The binder covers a mixed surface on its target, a polymerase nucleotidyl transferase domain-containing protein from Rhodospirillales. Helices, strands and loops all contribute, placing acidic side chains alongside aromatic and aliphatic ones.

The target sequence, which may be one domain of the protein: MNHGLTPSHITIIADVLAPFALQIERVGLFGSRATGTQKPGSDIDLVLYGPLTEAMVDRLWTRFTESLLPVSVDVVAYALIQWPALQRHIDSTMLPLLSQQDLIRLGQKAA

The starting design, a 64-residue minibinder: SRKRRRVLRLLVKFLRAHSVPYEELLEGVRIMSEIDGKGFSLAEMESVVDEARRRIAAERAAAQ

Here is the predicted structure of the unmutated complex.
């Protein structure tokens, strides 16, 4: 599946997520980039699994807005969605992007 | 509010993939709004659903 993200994009995503790496069990794509229907300017829809709070997600939103990514990022925490129909949709279409170990390793190198 | 923005964005993503009755959208918004122990009023829920539907209609019109 071709999600259209370069290694540079993935590095930036990992850098943004790194402060919360211990709370992120894994990172997935959903939406058009997970199904391969994206256009070059399509948003990056990220779902984060793990015990994230709303405050953490709000901070991540700001960090993505301030990042060098050329497209918008919609970051959501799976556990905070609370609507089973949307959670099932994400589960059925999600494309794995980064593991917790990836975030820890990349965050240490970015320092 | 940040909660309204988050719920709205999640609802738009759901609507890109699903066609469900208006009442199911209201239920989804209610559930998502209760994350902090305080749900949206009915007026706010309707406002969010209406805005999400407007955004989807605009996206589909632009895509032609």
């Amino acid at each position: 599946m071709n999600h259209g993200l370069t290694p540079s994009h993935i590095t930036i995503i990992a850098d943004v997520l790194a402060p919360f790496a211990l709370q992120i069990e894994r990172v997935g794509l959903f939406g058009s980039r997970a199904t391969g229907t994206q256009k070059p300017g399509s948003d990056i829809d990220l779902v984060l699994y793990g015990p994230l709070t709303e405050a953490m997600v709000d901070r991540l939103w700001t960090r993505f807005t301030e990042s060098l990514l050329p497209v918008s990022v919609d970051v959501v925490a799976y556990a905070l969605i609370q609507w089973p129909a949307l959670q099932r949709h994400i589960d059925s279409t999600m494309l794995p992007l980064l593991s917790q170990q990836d975030l820890i390793r990349l965050g240490q190198k970015a320092a | 509010s940040r909660k309204r923005r988050r719920v709205l964005r999640l609802l738009v993503k759901f609507l890109r993939a699903h066609s469900v009755p208006y009442e199911e959208l209201l239920e989804g918004v209610r559930i998502m709004s209760e994350i902090d122990g305080k749900g949206f009023s009915l007026a706010e829920m309707e406002s969010v659903v209406d805005e999400a539907r407007r955004r989807i209609a605009a996206e589909r019109a632009a895509a032609q």

All structures and effects described here come from computation, and none from experiment. Each variant is made from the current lead, the best design so far, and compared with it.

Binder G28, in helix 2, only grazes target W83. Does G28M undermine the starting design's predicted binding?

Result: Yes, severely. The variant cannot be placed reliably on the target. Glycine has no side chain, so a likely explanation is that methionine fills space needed for helix 2 to approach W83.

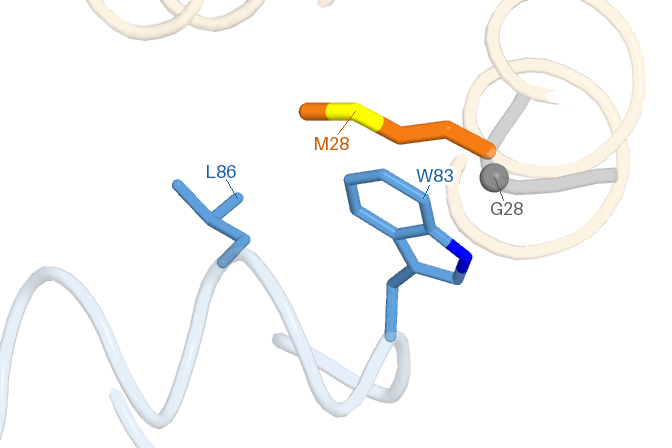
G28M near target W83 and L86, with the old side chain gray, the new one orange and target residues blue, as in all the close-ups. Each close-up shows one of several predicted models, with close polar atoms joined by dashes; the text goes by what most predictions agree on, which may be fewer bonds.

In binder helix 1, L10 rests against target V76 and L86, and F14 against target W83, A85 and L86. Is L10A+F14M a gain or a loss for predicted binding?

Result: Seemingly a large loss, with no dependable bound arrangement. Shortening the leucine and removing the aromatic ring may leave this hydrophobic patch poorly filled, though the variant cannot separate the two effects.

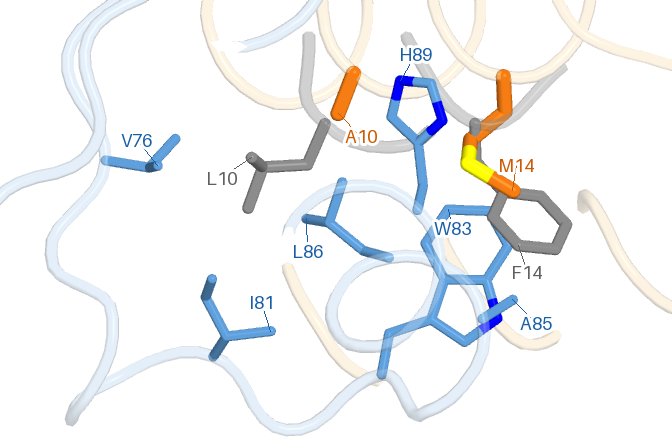
L10A+F14M with target V76, W83, A85, L86 and H89.

Binder M32, in helix 2, lies against target W83, while I35, in the following loop, touches target E54, L80 and Q82. Should M32F+I35A be avoided?

Result: Yes, predicted binding drops sharply, and the binder's position becomes uncertain. A rigid ring may fit poorly where methionine could bend, and alanine offers less surface than isoleucine. Either or both could be responsible.

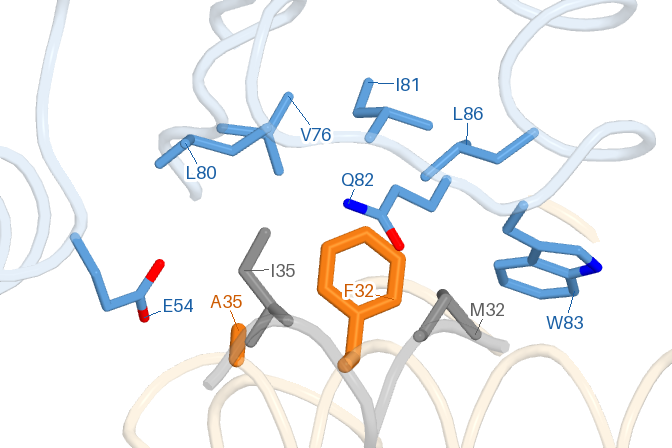
M32F+I35A with target E54, L80, Q82 and W83.

Does M32V, which changes only that methionine against target W83, do anything to predicted binding?

Result: Yes, it weakens it, and again no trustworthy complex emerges. Valine is short, branches near the backbone and is less at home in a helix. The position seems to benefit from methionine's reach and flexibility.

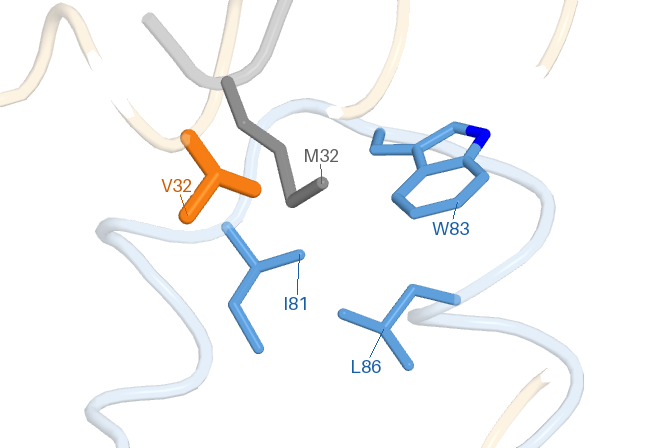
M32V with target I81, W83 and L86.

Binder loop residue H18 sits against target H89, and I35 against target E54, L80 and Q82. Which direction does predicted affinity move with H18N+I35D?

Result: Upward, and this variant becomes the current lead. N18 only brushes H89, and D35 puts a negative charge near E54, neither an obvious benefit. Elsewhere, however, binder K3 forms a salt bridge with target E54, binder R9 forms one with target D74, and binder F14 reaches H89. The gain may come from helix 1 settling differently, and neither substitution can be credited alone.

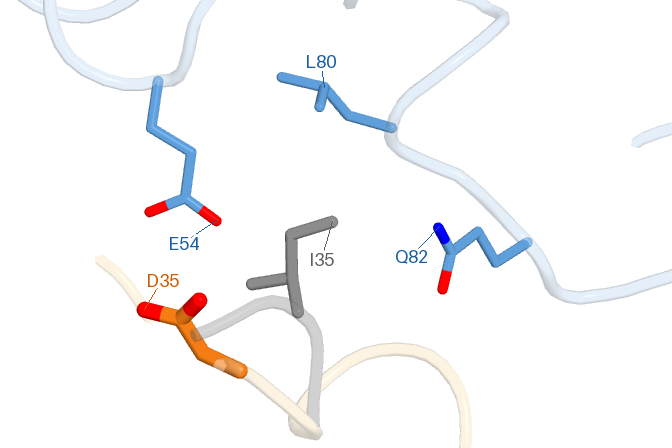
The I35D substitution with target E54, L80 and Q82.

Binder F14 now touches target W83, A85, L86 and H89. Claim: the F14M variant and the current lead are predicted to bind about equally. True or false?

Result: True, and the lead keeps F14. Methionine reaches the same target residues, although the binder loses K3's salt bridge to E54, R9's contact with W61 and L10's with L86. A long, flexible hydrophobic chain can apparently stand in for the ring. This casts suspicion on L10A in the earlier pair, though that was made on a different background.

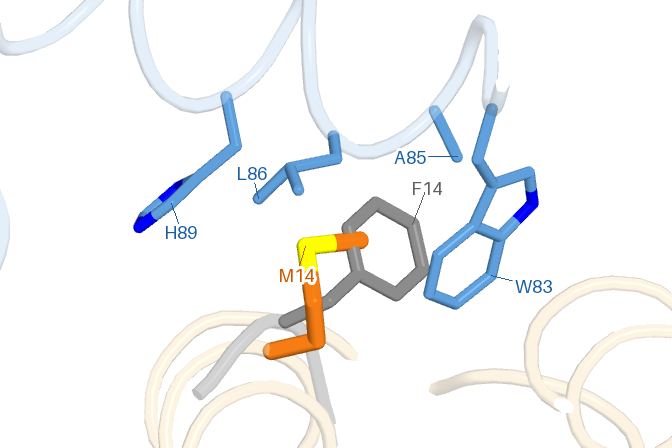
F14M with target W83, A85, L86 and H89.

Binder K13, in helix 1, forms salt bridges with target D43, D45 and D74. Does K13R undermine what the current lead does well?

Result: Yes, predicted binding suffers greatly, and the variant finds no convincing placement. The positive charge is retained, so shape is the likely issue. Lysine's compact amino group may fit among the clustered aspartates where arginine's broad, flat end cannot.

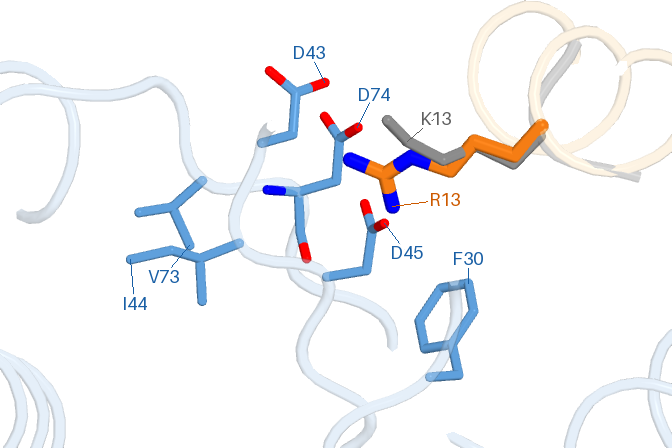
K13R superimposed on the lead's complex, with target F30, D43, D45 and D74.

Binder R55, in helix 3, has no lasting contact with the target. Is R55L a gain or a loss for predicted binding?

Result: Seemingly a loss. Leucine also stays clear of the target, and the salt bridge from binder K3 to target E54 disappears. F14M lost that bridge without penalty, so the contacts do not explain the drop. An effect on the binder's own fold or overall charge is possible.

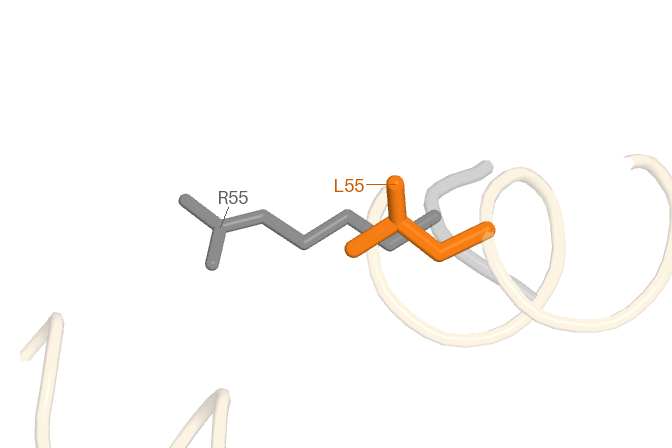
R55L, with no target residue close enough to be drawn.

Binder R2, at the start of helix 1, lies against target D58 and forms a salt bridge with it. Should R2M be avoided?

Result: No, it boosts predicted binding and joins the current lead. M2 makes no persistent target contact, and binder R9 loses touch with target W61, so the contacts offer no explanation. The salt bridge from this position appears dispensable, as exposed ones near a chain end often are.

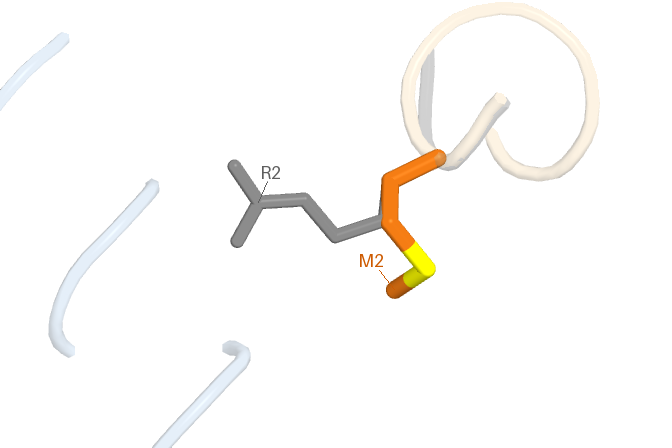
R2M with the two binders superimposed and no target residue close enough to be drawn.

Binder I31, in helix 2, rests on target Q82 and W83. Does I31Y do anything to predicted binding?

Result: Not really, it is neutral, and the lead is unchanged. Tyrosine touches the same residues. The site seems open enough to accept a ring without rewarding the extra bulk.

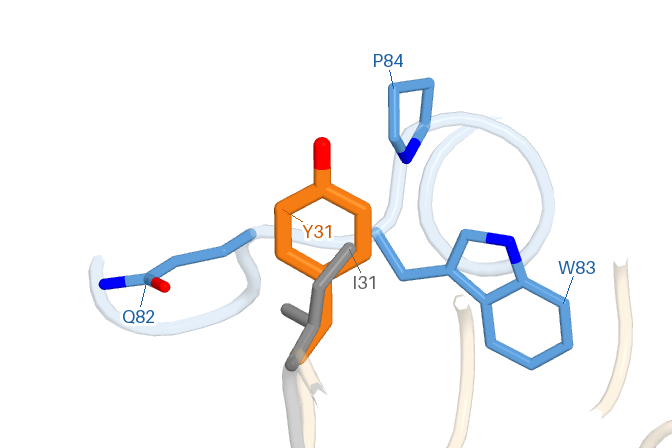
I31Y with target Q82, W83 and P84.

Binder E24, also in helix 2, makes only glancing contact with target W83. Which direction does predicted affinity move with E24D?

Result: Nowhere much, so the lead keeps E24. Aspartate retains the charge and the same faint contact, suggesting that side-chain length matters little at this edge of the interface.

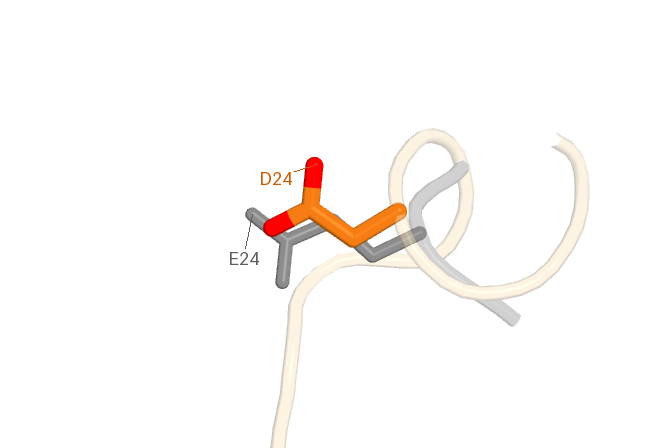
E24D, with no target residue close enough to be drawn.

In the current lead, binder N18 hydrogen-bonds to target H89, and binder D35 sits near the like charge of target E54. Claim: N18H+D35I, which restores both starting residues, leaves predicted binding about the same. True or false?

Result: False; the variant is predicted to bind worse. H18 leans on H89 in place of the hydrogen bond, and I35 meets target L80 and Q82. Binder M2, R6 and R9 gain contacts with target D58, E54 and W61 respectively, but R9 no longer lies against D74, nor F14 against H89. This supports keeping N18 and D35 together, perhaps for how they position helix 1, without showing which matters more.

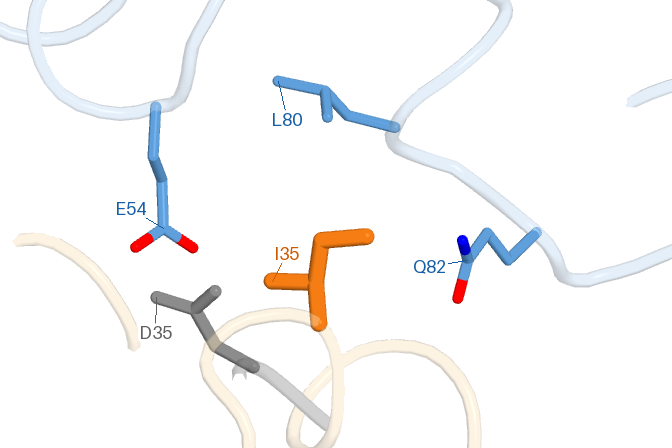
The D35I substitution, with the two binders superimposed, beside target E54, L80 and Q82.

Binder R6, in helix 1, forms a salt bridge with target D58 and lies against target W61. Does R6L undermine the current lead's predicted binding?

Result: Yes, badly. Leucine still touches W61 but cannot pair with D58. Hydrophobic contact alone seems insufficient here, which points to the importance of the charge.

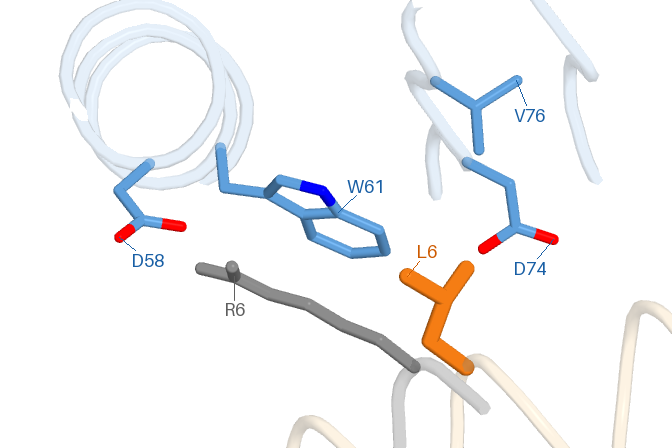
R6L with target D58, W61, D74 and V76.

Is R6T, which puts a small polar residue in place of that arginine beside target D58 and W61, a gain or a loss for predicted binding?

Result: Seemingly a large loss. Threonine holds on to neither residue, and binder R9 also loses its salt bridge to target D43. Arginine probably suits the site because its long chain can lie along the tryptophan while its tip pairs with the aspartate.

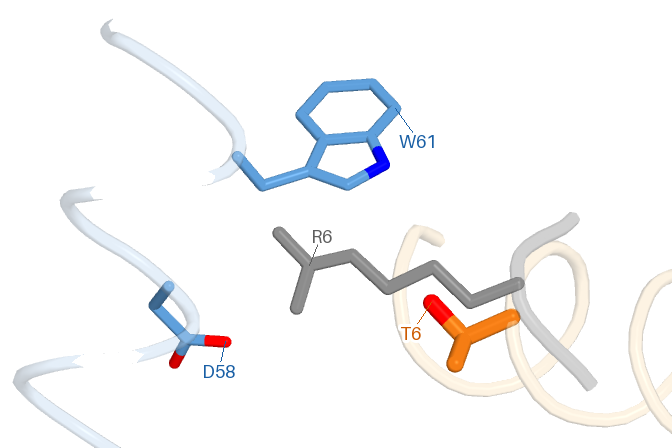
R6T with target D58 and W61.

Binder I31 still rests on target Q82 and W83. Should I31L be avoided?

Result: No, it improves predicted binding and is carried into the current lead. Leucine touches the same residues, so the list of partners does not account for the gain. It may fit W83 more closely than isoleucine or tyrosine, and it generally favors a helix more than either.

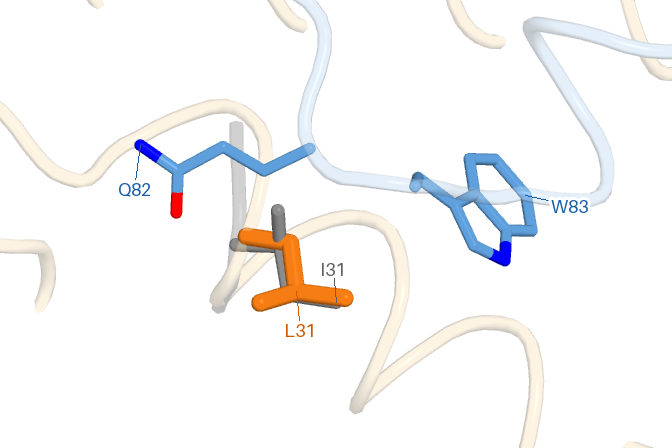
I31L with target Q82 and W83.

Binder L10 nestles against target F30, V76 and L86, while binder E24 skims target W83. Does L10F+E24N do anything to predicted binding?

Result: Yes, it weakens it greatly. F10 keeps F30 and V76 but trades L86 for target W61 and D74, while N24 still just skims W83. A ring too bulky for leucine's place is the likelier cause, given the tolerance for E24D, but removing the charge at position 24 is not tested alone.

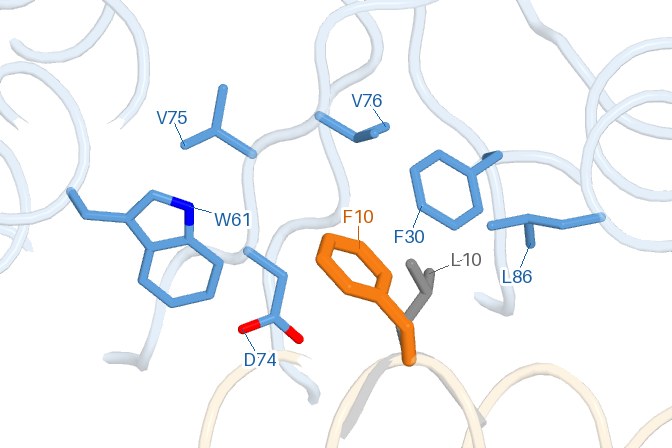
The L10F substitution with target F30, W61, D74, V76 and L86.

Binder G28 remains in light contact with target W83. Which direction does predicted affinity move with G28I?

Result: Steeply downward, with no credible placement on the target. Branched isoleucine fares as poorly as flexible methionine did, strengthening the inference that there is little room for a side chain here.

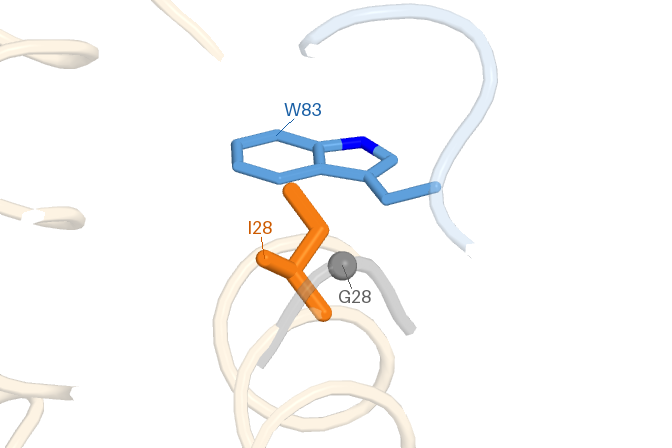
G28I with target W83.

Binder F14 spans target W83, A85, L86 and H89. Claim: the F14L variant and the current lead are predicted to bind about equally. True or false?

Result: False; the variant is predicted to bind far worse. L14 keeps W83, A85 and H89 but misses L86, and binder L10 loses target F30 and L86. Phenylalanine and methionine both reach L86, so leucine may be too short or the wrong shape to fill the site.

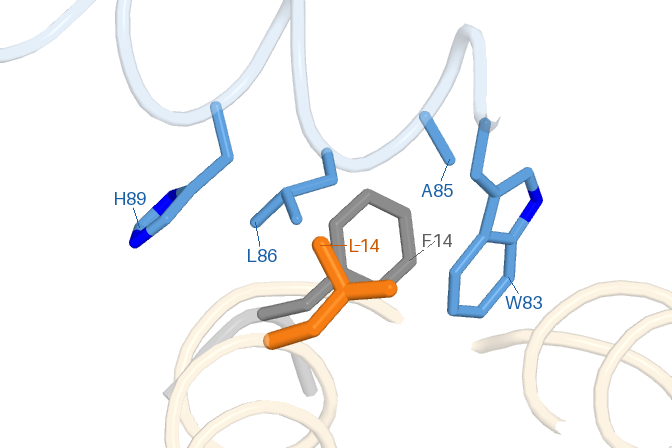
F14L with target W83, A85, L86 and H89.

The best design overall carries R2M+H18N+I31L+I35D. Its modelled interface is confident, and it is predicted to bind far better than the starting design.

Its sequence: SMKRRRVLRLLVKFLRANSVPYEELLEGVRLMSEDDGKGFSLAEMESVVDEARRRIAAERAAAQ

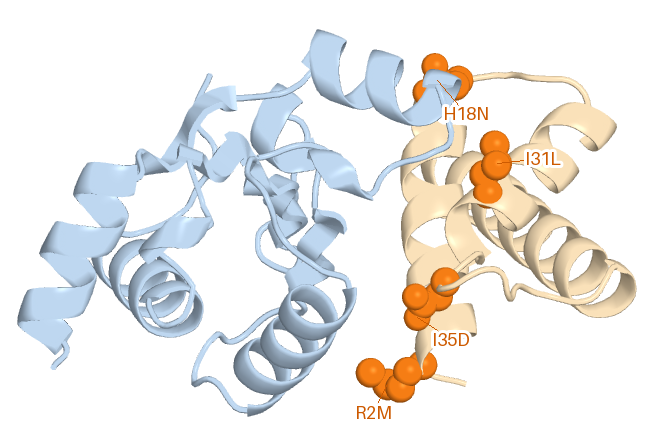
The whole final complex, with the target pale blue, the binder pale orange and the side chains that differ from the start as orange spheres.

So what does this target want from a binder? The predictions favor positive charges along helix 1, facing the target's acidic residues. Binder position 13 calls for lysine among D43, D45 and D74, and position 6 for arginine across D58 and W61. Binder K3 and R9 add salt bridges, though neither is varied directly.

On the target's hydrophobic patch, they favor leucine at binder position 10 against F30, V76 and L86, and phenylalanine or methionine at 14, reaching L86. Target W83 is best surrounded by binder L11, L31 and M32, with glycine leaving room at 28. At the edges, the predictions prefer binder N18 and D35 as a pair, and methionine over arginine at 2.

They argue against bulk at binder position 28, arginine at 13, leucine at 14, valine at 32, uncharged replacements at 6 and, less certainly, resizing L10. Even R55, away from the interface, is better kept than changed to leucine. Across this surface, keeping a residue's charge or hydrophobicity is often not enough to preserve predicted binding, because length and shape appear to matter too.